Designing a minibinder for bacterial isochorismatase domain-containing protein 1

Target sequence: MIGRDTTTLVVVDVQEGFRSYDTFDEVARQCGRLVEGARILEVPAIATEQYPKGLKHTAPEVGLDGEPVVEKTVFSAVRADGFDVTTPQALVCGIEAHVCVAQTVLDLLDRGVEVQVAVDATGSRHAVDKEVGLRRLERAGATLTTVEAALLELCERAGTPEFKAVQKVIL

Starting binder: MSEKEELIERAIEEGSLGSFLFVGLVLEDIGDEEFFEEFIDRFLEAMLREKERRRRRRRRRRRRRR

In silico complex, binder last:
Amino acid sequence: MIGRDTTTLVVVDVQEGFRSYDTFDEVARQCGRLVEGARILEVPAIATEQYPKGLKHTAPEVGLDGEPVVEKTVFSAVRADGFDVTTPQALVCGIEAHVCVAQTVLDLLDRGVEVQVAVDATGSRHAVDKEVGLRRLERAGATLTTVEAALLELCERAGTPEFKAVQKVIL
Amino acid sequence: MSEKEELIERAIEEGSLGSFLFVGLVLEDIGDEEFFEEFIDRFLEAMLREKERRRRRRRRRRRRRR
């Protein structure tokens, strides 16, 4: 299980340049729920942007508000200058499930990081690429989860002020 | 039609991330800022137009199946 004190949220390339993807609006919204939930729970978050000169910047639905953003032209965030995950666990979301997300997850796993992927907060241009990409990541040792499941796992218990705040994000 | 214009039109026709990154990085490397900006804007706008066309086609198909 992922824990509040041991997890970093990694938001990969949820940029305006991908808005033409059929699933983008929903993926960006779900990533925004993770970012807001992480902020409530004091889970550190880091975002990446692939070639922002072309793909533009992180969509406003994600709701970044002071979280670090690393610009890159490599596909794996782990190989980008200025990117670092120092926690033993990572929760990963973003675009594309089979490219930058996949290569980031595989590199984190190679470094001994325990990785969960929020599948309802990931996207690809084609559904088959997402489907096959996520299966590859699960086979490689990542845990597939959802936004709600991940946020409630980080809460651990009901009835706290943070659970109440997270519950509003989930609804 | 210029070779740069042909690159834009082919990238838009293909509509892939790969074609976008390739042409964008080539135009950036050449240093033609006006053409680079034109490419980015035209490509992204064209892809959004394709998304809207797909949405209209799906709405029409659902109406026929009622």

Nothing here has been measured: every structure and every effect on binding is a computed prediction.

1. Q: What is the expected binding outcome of E28R/R58L relative to the starting design? A: Likely much impaired, so the starting design remains the reference. Binder Glu28, in helix 2, hydrogen-bonds to target Tyr51 and forms a salt bridge with target Lys53, while binder Arg58, in helix 3, pairs with target Asp22. The variant cannot be placed reliably on the target, so its contacts are unknown. Arginine may repel Lys53, and leucine has no charge to offer Asp22, but either mutation could be responsible.

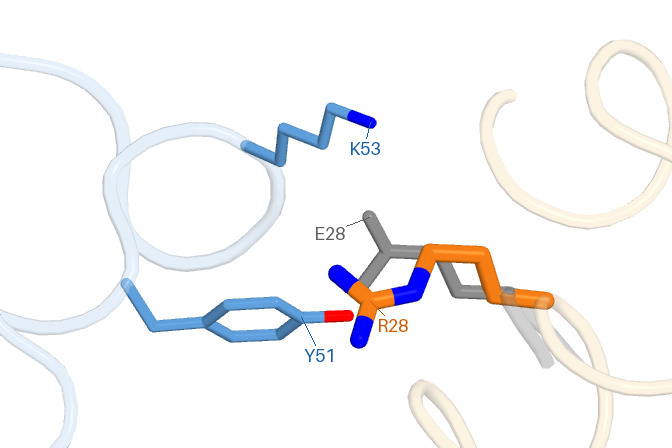
E28R laid onto the earlier design's pose near target Tyr51 and Lys53, with the old side chain gray, the new one orange and target residues blue. Each close-up shows one of several predicted models, with close polar atoms joined by dashes; some don't hold up in repeat predictions, and the text doesn't count them.

2. Q: Should L25M/L44H be avoided? A: No, it is predicted to boost binding, and this variant becomes the reference. In helix 2, binder Met25 keeps leucine's contact with target Tyr51 and also reaches target Thr73. In helix 3, binder His44 stays against target Gly17 and trades leucine's contact with target Lys56 for a hydrogen bond to the backbone of target Gly54. Methionine's longer reach and histidine's polar ring may both help, though their shares cannot be separated.

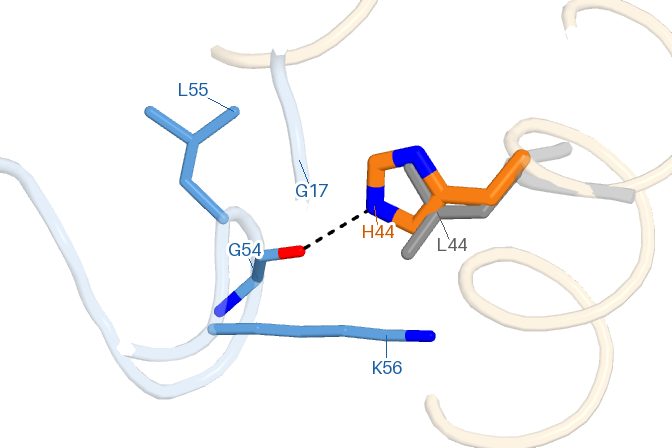
L44H beside target Gly17, Gly54, Leu55 and Lys56.

3. Q: Would the binder bind better or worse after G15D/H44Q? A: Far worse, according to the prediction, and the variant is dropped. Binder Asp15, in the loop before helix 2, keeps glycine's backbone hydrogen bond to target Arg125 and adds packing and a salt bridge there. Binder Gln44 gives up histidine's contacts with target Gly17 and Gly54, bonding instead to the backbone of target Glu16. Losing the ring may outweigh the new charge pair, or the loop may need glycine's flexibility.

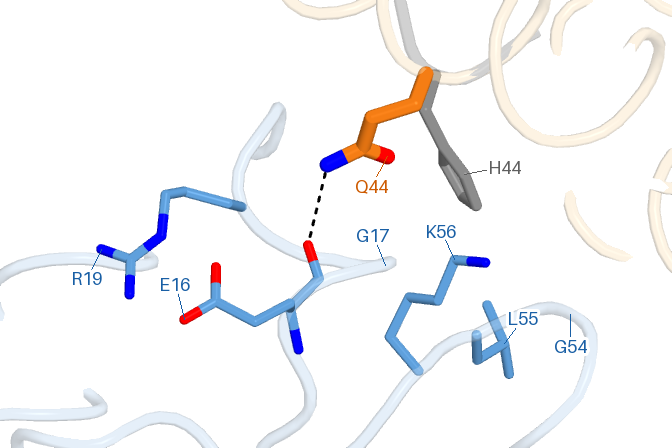
H44Q with target Glu16, Gly17 and Gly54 among the surrounding residues.

4. Q: If I introduce E28G/F36E, does binding go down? A: Yes, it is expected to drop sharply, so the reference stands. With glycine at binder position 28, the links to target Tyr51 and Lys53 disappear. Binder Glu36, in helix 3, takes over the hydrogen bond and the salt bridge, but replaces a phenylalanine that lay against both residues. This patch seems to want an acid and a hydrophobic ring together. Glycine may also loosen helix 2.

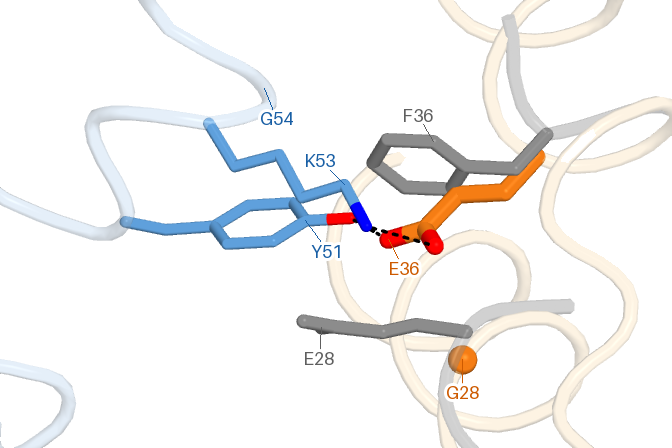
F36E and E28G near target Tyr51, Lys53 and Gly54.

5. Q: How is G15Y/F20Y expected to compare with the reference? A: Binding is likely much weaker, and neither mutation is kept. Binder Tyr15 retains the backbone hydrogen bond to target Arg125 and now rests against that residue. In helix 2, binder Tyr20 preserves phenylalanine's packing with target Gly54 and Leu55 and adds a hydrogen bond to the Gly54 backbone. These contacts do not explain the loss. As in variant 3, replacing the loop glycine is a suspect, though so is burying a hydroxyl at position 20.

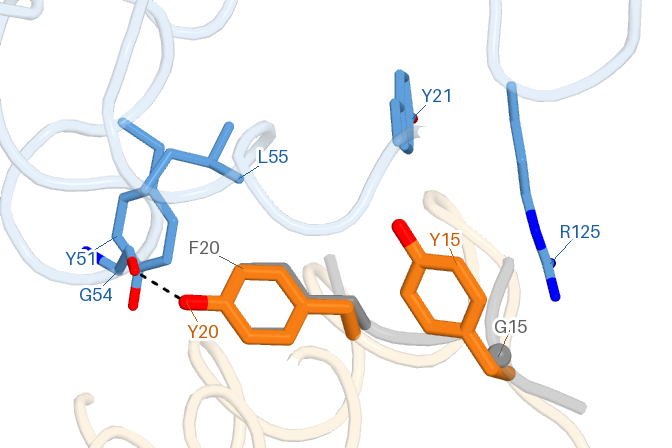
F20Y and G15Y with target Gly54, Leu55 and Arg125 among the residues drawn.

6. Q: Is L48V a mutation to avoid? A: Yes, predicted binding drops, so leucine stays. Binder Leu48, in helix 3, sits against target Arg19 and Ser20, whereas valine only grazes Ser20. The shorter side chain probably cannot span the gap, and valine is also less suited to a helix. Because this mutation comes alone, the loss can be assigned to position 48.

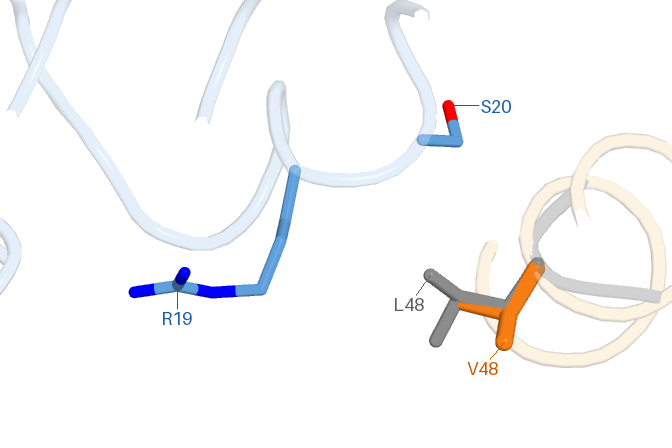
L48V next to target Arg19 and Ser20.

7. Q: Does the binder do better or worse with M47A/R54N? A: Worse, in the model, and the reference is unchanged. Both positions lie in helix 3. Binder residue 47 only brushes target Ser20, whether it is methionine or alanine. Binder Arg54 hydrogen-bonds to the Ser20 backbone and forms a salt bridge with target Asp22, and the short, neutral asparagine keeps neither. That makes R54N the likelier cause, although it is not tested alone.

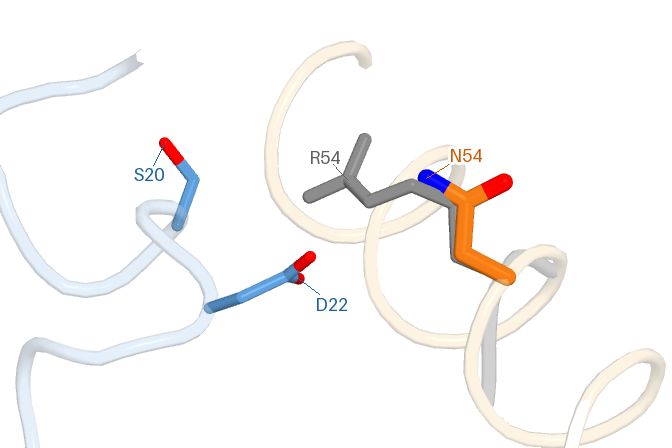
R54N near target Ser20 and Asp22.

8. Q: Does binding fall if I introduce E14Y/K51E? A: Yes, a steep fall is predicted, and the variant is set aside. Binder Glu14, at the end of helix 1, uses its backbone to bond to target Arg125. Binder Lys51, in helix 3, hydrogen-bonds to the backbones of target Arg19 and Tyr21, touches Ser20 and pairs with Asp25. No trustworthy bound structure emerges for the variant. Glutamate cannot donate those hydrogen bonds and would face a like charge, which plausibly explains the result, but Tyr14 may contribute.

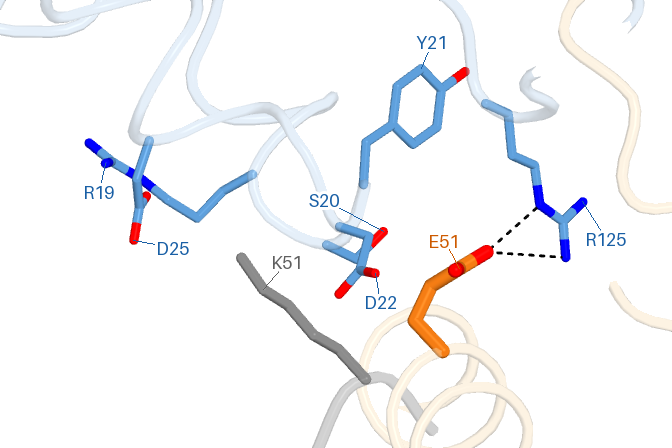
K51E among target Arg19, Ser20, Tyr21, Asp22 and Asp25.

9. Q: What is the expected effect of F20S/R58Q on binding? A: It is likely to be severely impaired, so the reference holds. Binder Ser20 loses phenylalanine's contacts with target Gly54 and Leu55, and binder Gln58 loses the salt bridge to target Asp22. The interface also rearranges: binder Leu21 now meets target Gly54 and Leu55, binder Asp41 pairs with target Lys56, and binder Gly24 loses its backbone hydrogen bond to target Tyr51. The new contacts apparently cannot make up for the missing ring and charge.

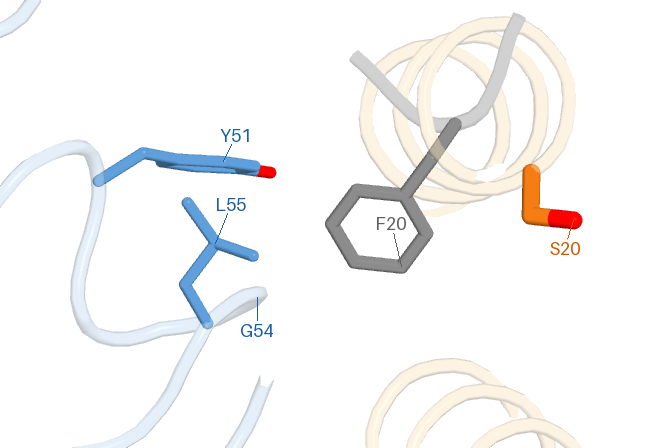
F20S near target Tyr51, Gly54 and Leu55.

10. Q: Should E28D be avoided? A: Not necessarily; it is predicted to be neutral, and the reference keeps glutamate. Binder Asp28 preserves the hydrogen bond to target Tyr51 and the salt bridge with target Lys53, while its packing shifts from Tyr51 to Lys53. Taken with variants 1 and 4, this suggests that the acidic group matters more here than the length of the side chain.

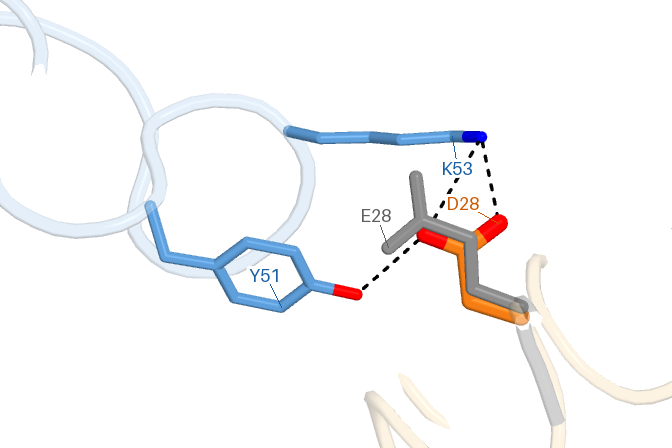
E28D beside target Tyr51 and Lys53.

11. Q: Would binding be better or worse after G24A? A: Better, by prediction, and this variant becomes the reference. Binder Gly24, in helix 2, makes a backbone hydrogen bond to target Tyr51, and alanine replaces it with packing against the same residue. The methyl group probably fills a small space beside the aromatic ring. Alanine also favors a helix more than glycine does, which may steady this part of the binder.

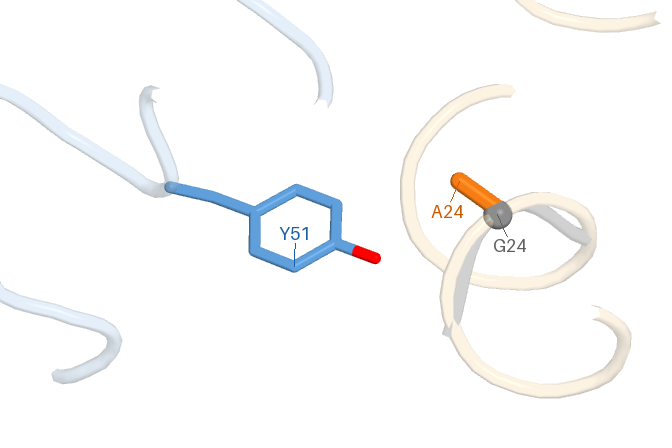
G24A next to target Tyr51.

12. Q: If I make I40V, does binding go down? A: No, it is expected to hold steady, and the mutation is not carried forward. In helix 3, binder Val40 touches target Gly54 just as isoleucine does, and binder Glu28 gains some packing with target Lys53. Unlike position 48, this site seems to be within reach of a smaller hydrophobic side chain.

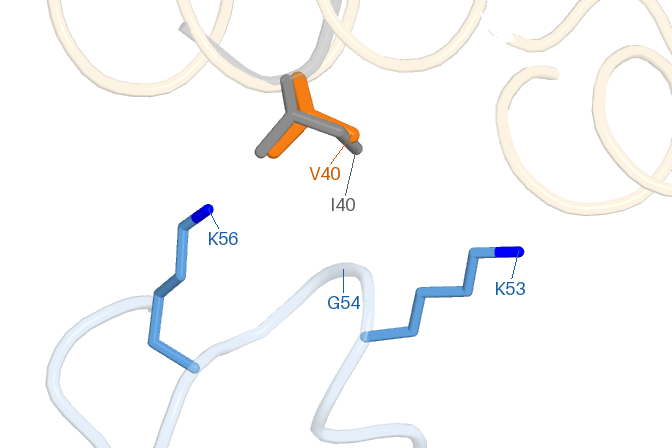
I40V near target Lys53, Gly54 and Lys56.

13. Q: What binding outcome is expected for R56A? A: Likely comparable to the reference, which stays as it is. Neither arginine nor alanine at binder position 56, in helix 3, makes lasting contact with the target. The neighboring binder Arg54 and Arg58 both reach target Asp22, so an arginine's value in this stretch probably depends on which way it points.

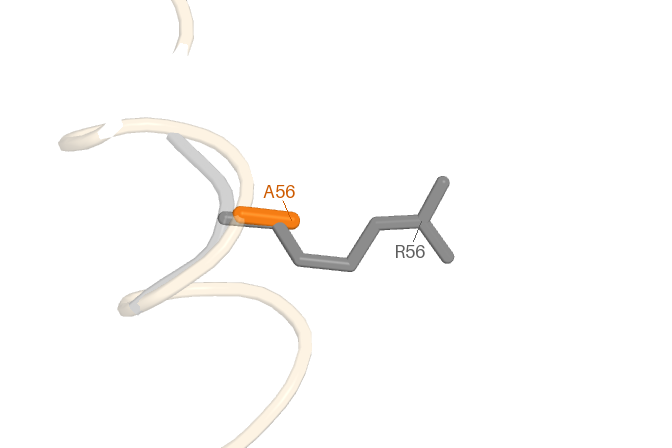
R56A, with no target residue close enough to be drawn.

14. Q: Is there reason to avoid G18A/I40V? A: Not especially; predicted binding is about the same, and the reference is retained. Binder position 18, in helix 2, does not engage the target as glycine or alanine, and binder Val40 again meets target Gly54. Elsewhere, binder Ala24 gains a backbone hydrogen bond to target Tyr51 and binder Glu28 leans on target Lys53, with no evident benefit. The contrast with G24A suggests that alanine helps most where its methyl meets the target.

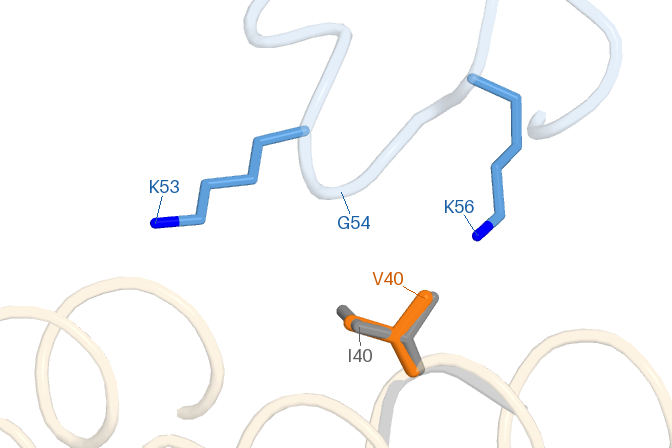
I40V, from the G18A/I40V variant, near target Lys53, Gly54 and Lys56.

15. Q: Would the binder bind better or worse with G18A/E28D? A: Neither; the prediction is similar, so the reference does not change. Binder Ala18 again has no persistent partner on the target. Binder Asp28 keeps the hydrogen bond to target Tyr51 and the salt bridge with target Lys53, and its packing moves to Lys53 as before. Either acid appears to serve, even with alanine now at position 24.

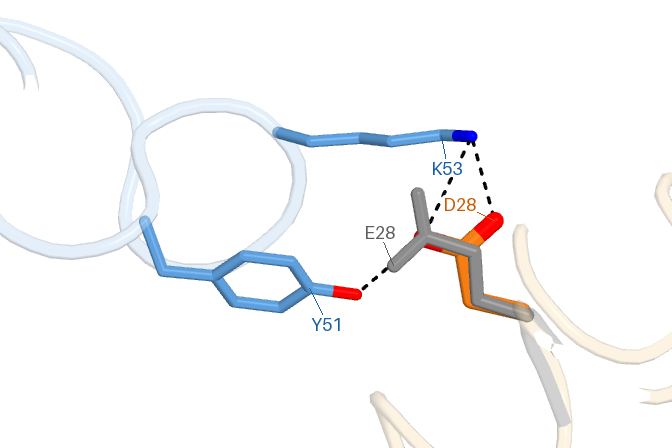
E28D, from the G18A/E28D variant, beside target Tyr51 and Lys53.

16. Q: Does binding drop if I introduce E33D/R61G? A: No, modelled binding stays level, and neither mutation is adopted. Both binder positions are in helix 3, and neither holds a contact with the target before or after, which probably explains why the changes are tolerated.

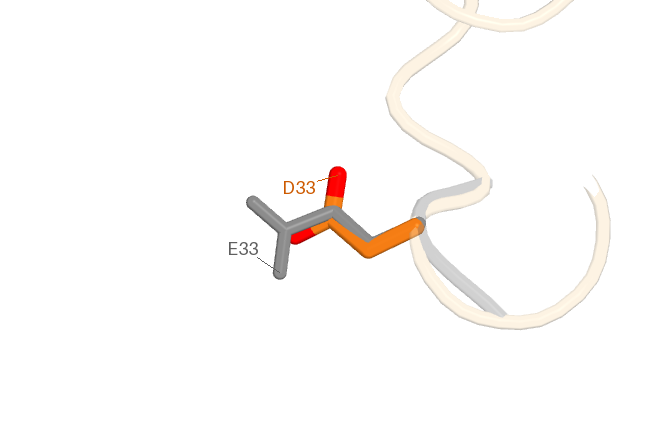
E33D, with no target residue near enough to be shown.

The best design is variant 11, which carries G24A/L25M/L44H. It has a confidently modelled interface and is predicted to bind far better than the starting design.

Final binder: MSEKEELIERAIEEGSLGSFLFVAMVLEDIGDEEFFEEFIDRFHEAMLREKERRRRRRRRRRRRRR

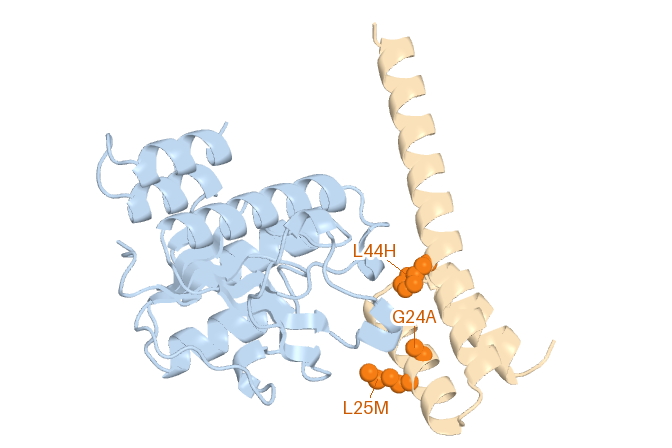
The whole final complex, with the target pale blue, the binder pale orange and the side chains that differ from the start as orange spheres.

Q: What does this target want from a binder? A: The predictions favor hydrophobic cover around target Tyr51, supplied by binder Leu21, Ala24, Met25 and Phe36, with glutamate or aspartate at position 28 to engage target Tyr51 and Lys53. Binder Leu17, Phe20 and an isoleucine or valine at position 40 cover the patch around target Gly54 and Leu55, where binder His44 adds a hydrogen bond to the backbone. Position 48 does better with leucine's reach toward target Arg19 and Ser20. Positive side chains at binder positions 51, 54 and 58 complement target Asp25 and Asp22, while the backbone of binder Glu14 and Gly15 holds target Arg125.

The predictions argue against shortening binder Leu48 to valine. They also caution against reversing or removing the paired charges, making Phe20 or Phe36 polar, and replacing Gly15 or swapping His44 for glutamine, although that evidence comes from double mutations. Binder positions 18, 33, 56 and 61 tolerate the changes tried. Extra contacts alone do not ensure better predicted binding, and the favored changes are modest ones that improve the fit while leaving the salt bridges intact.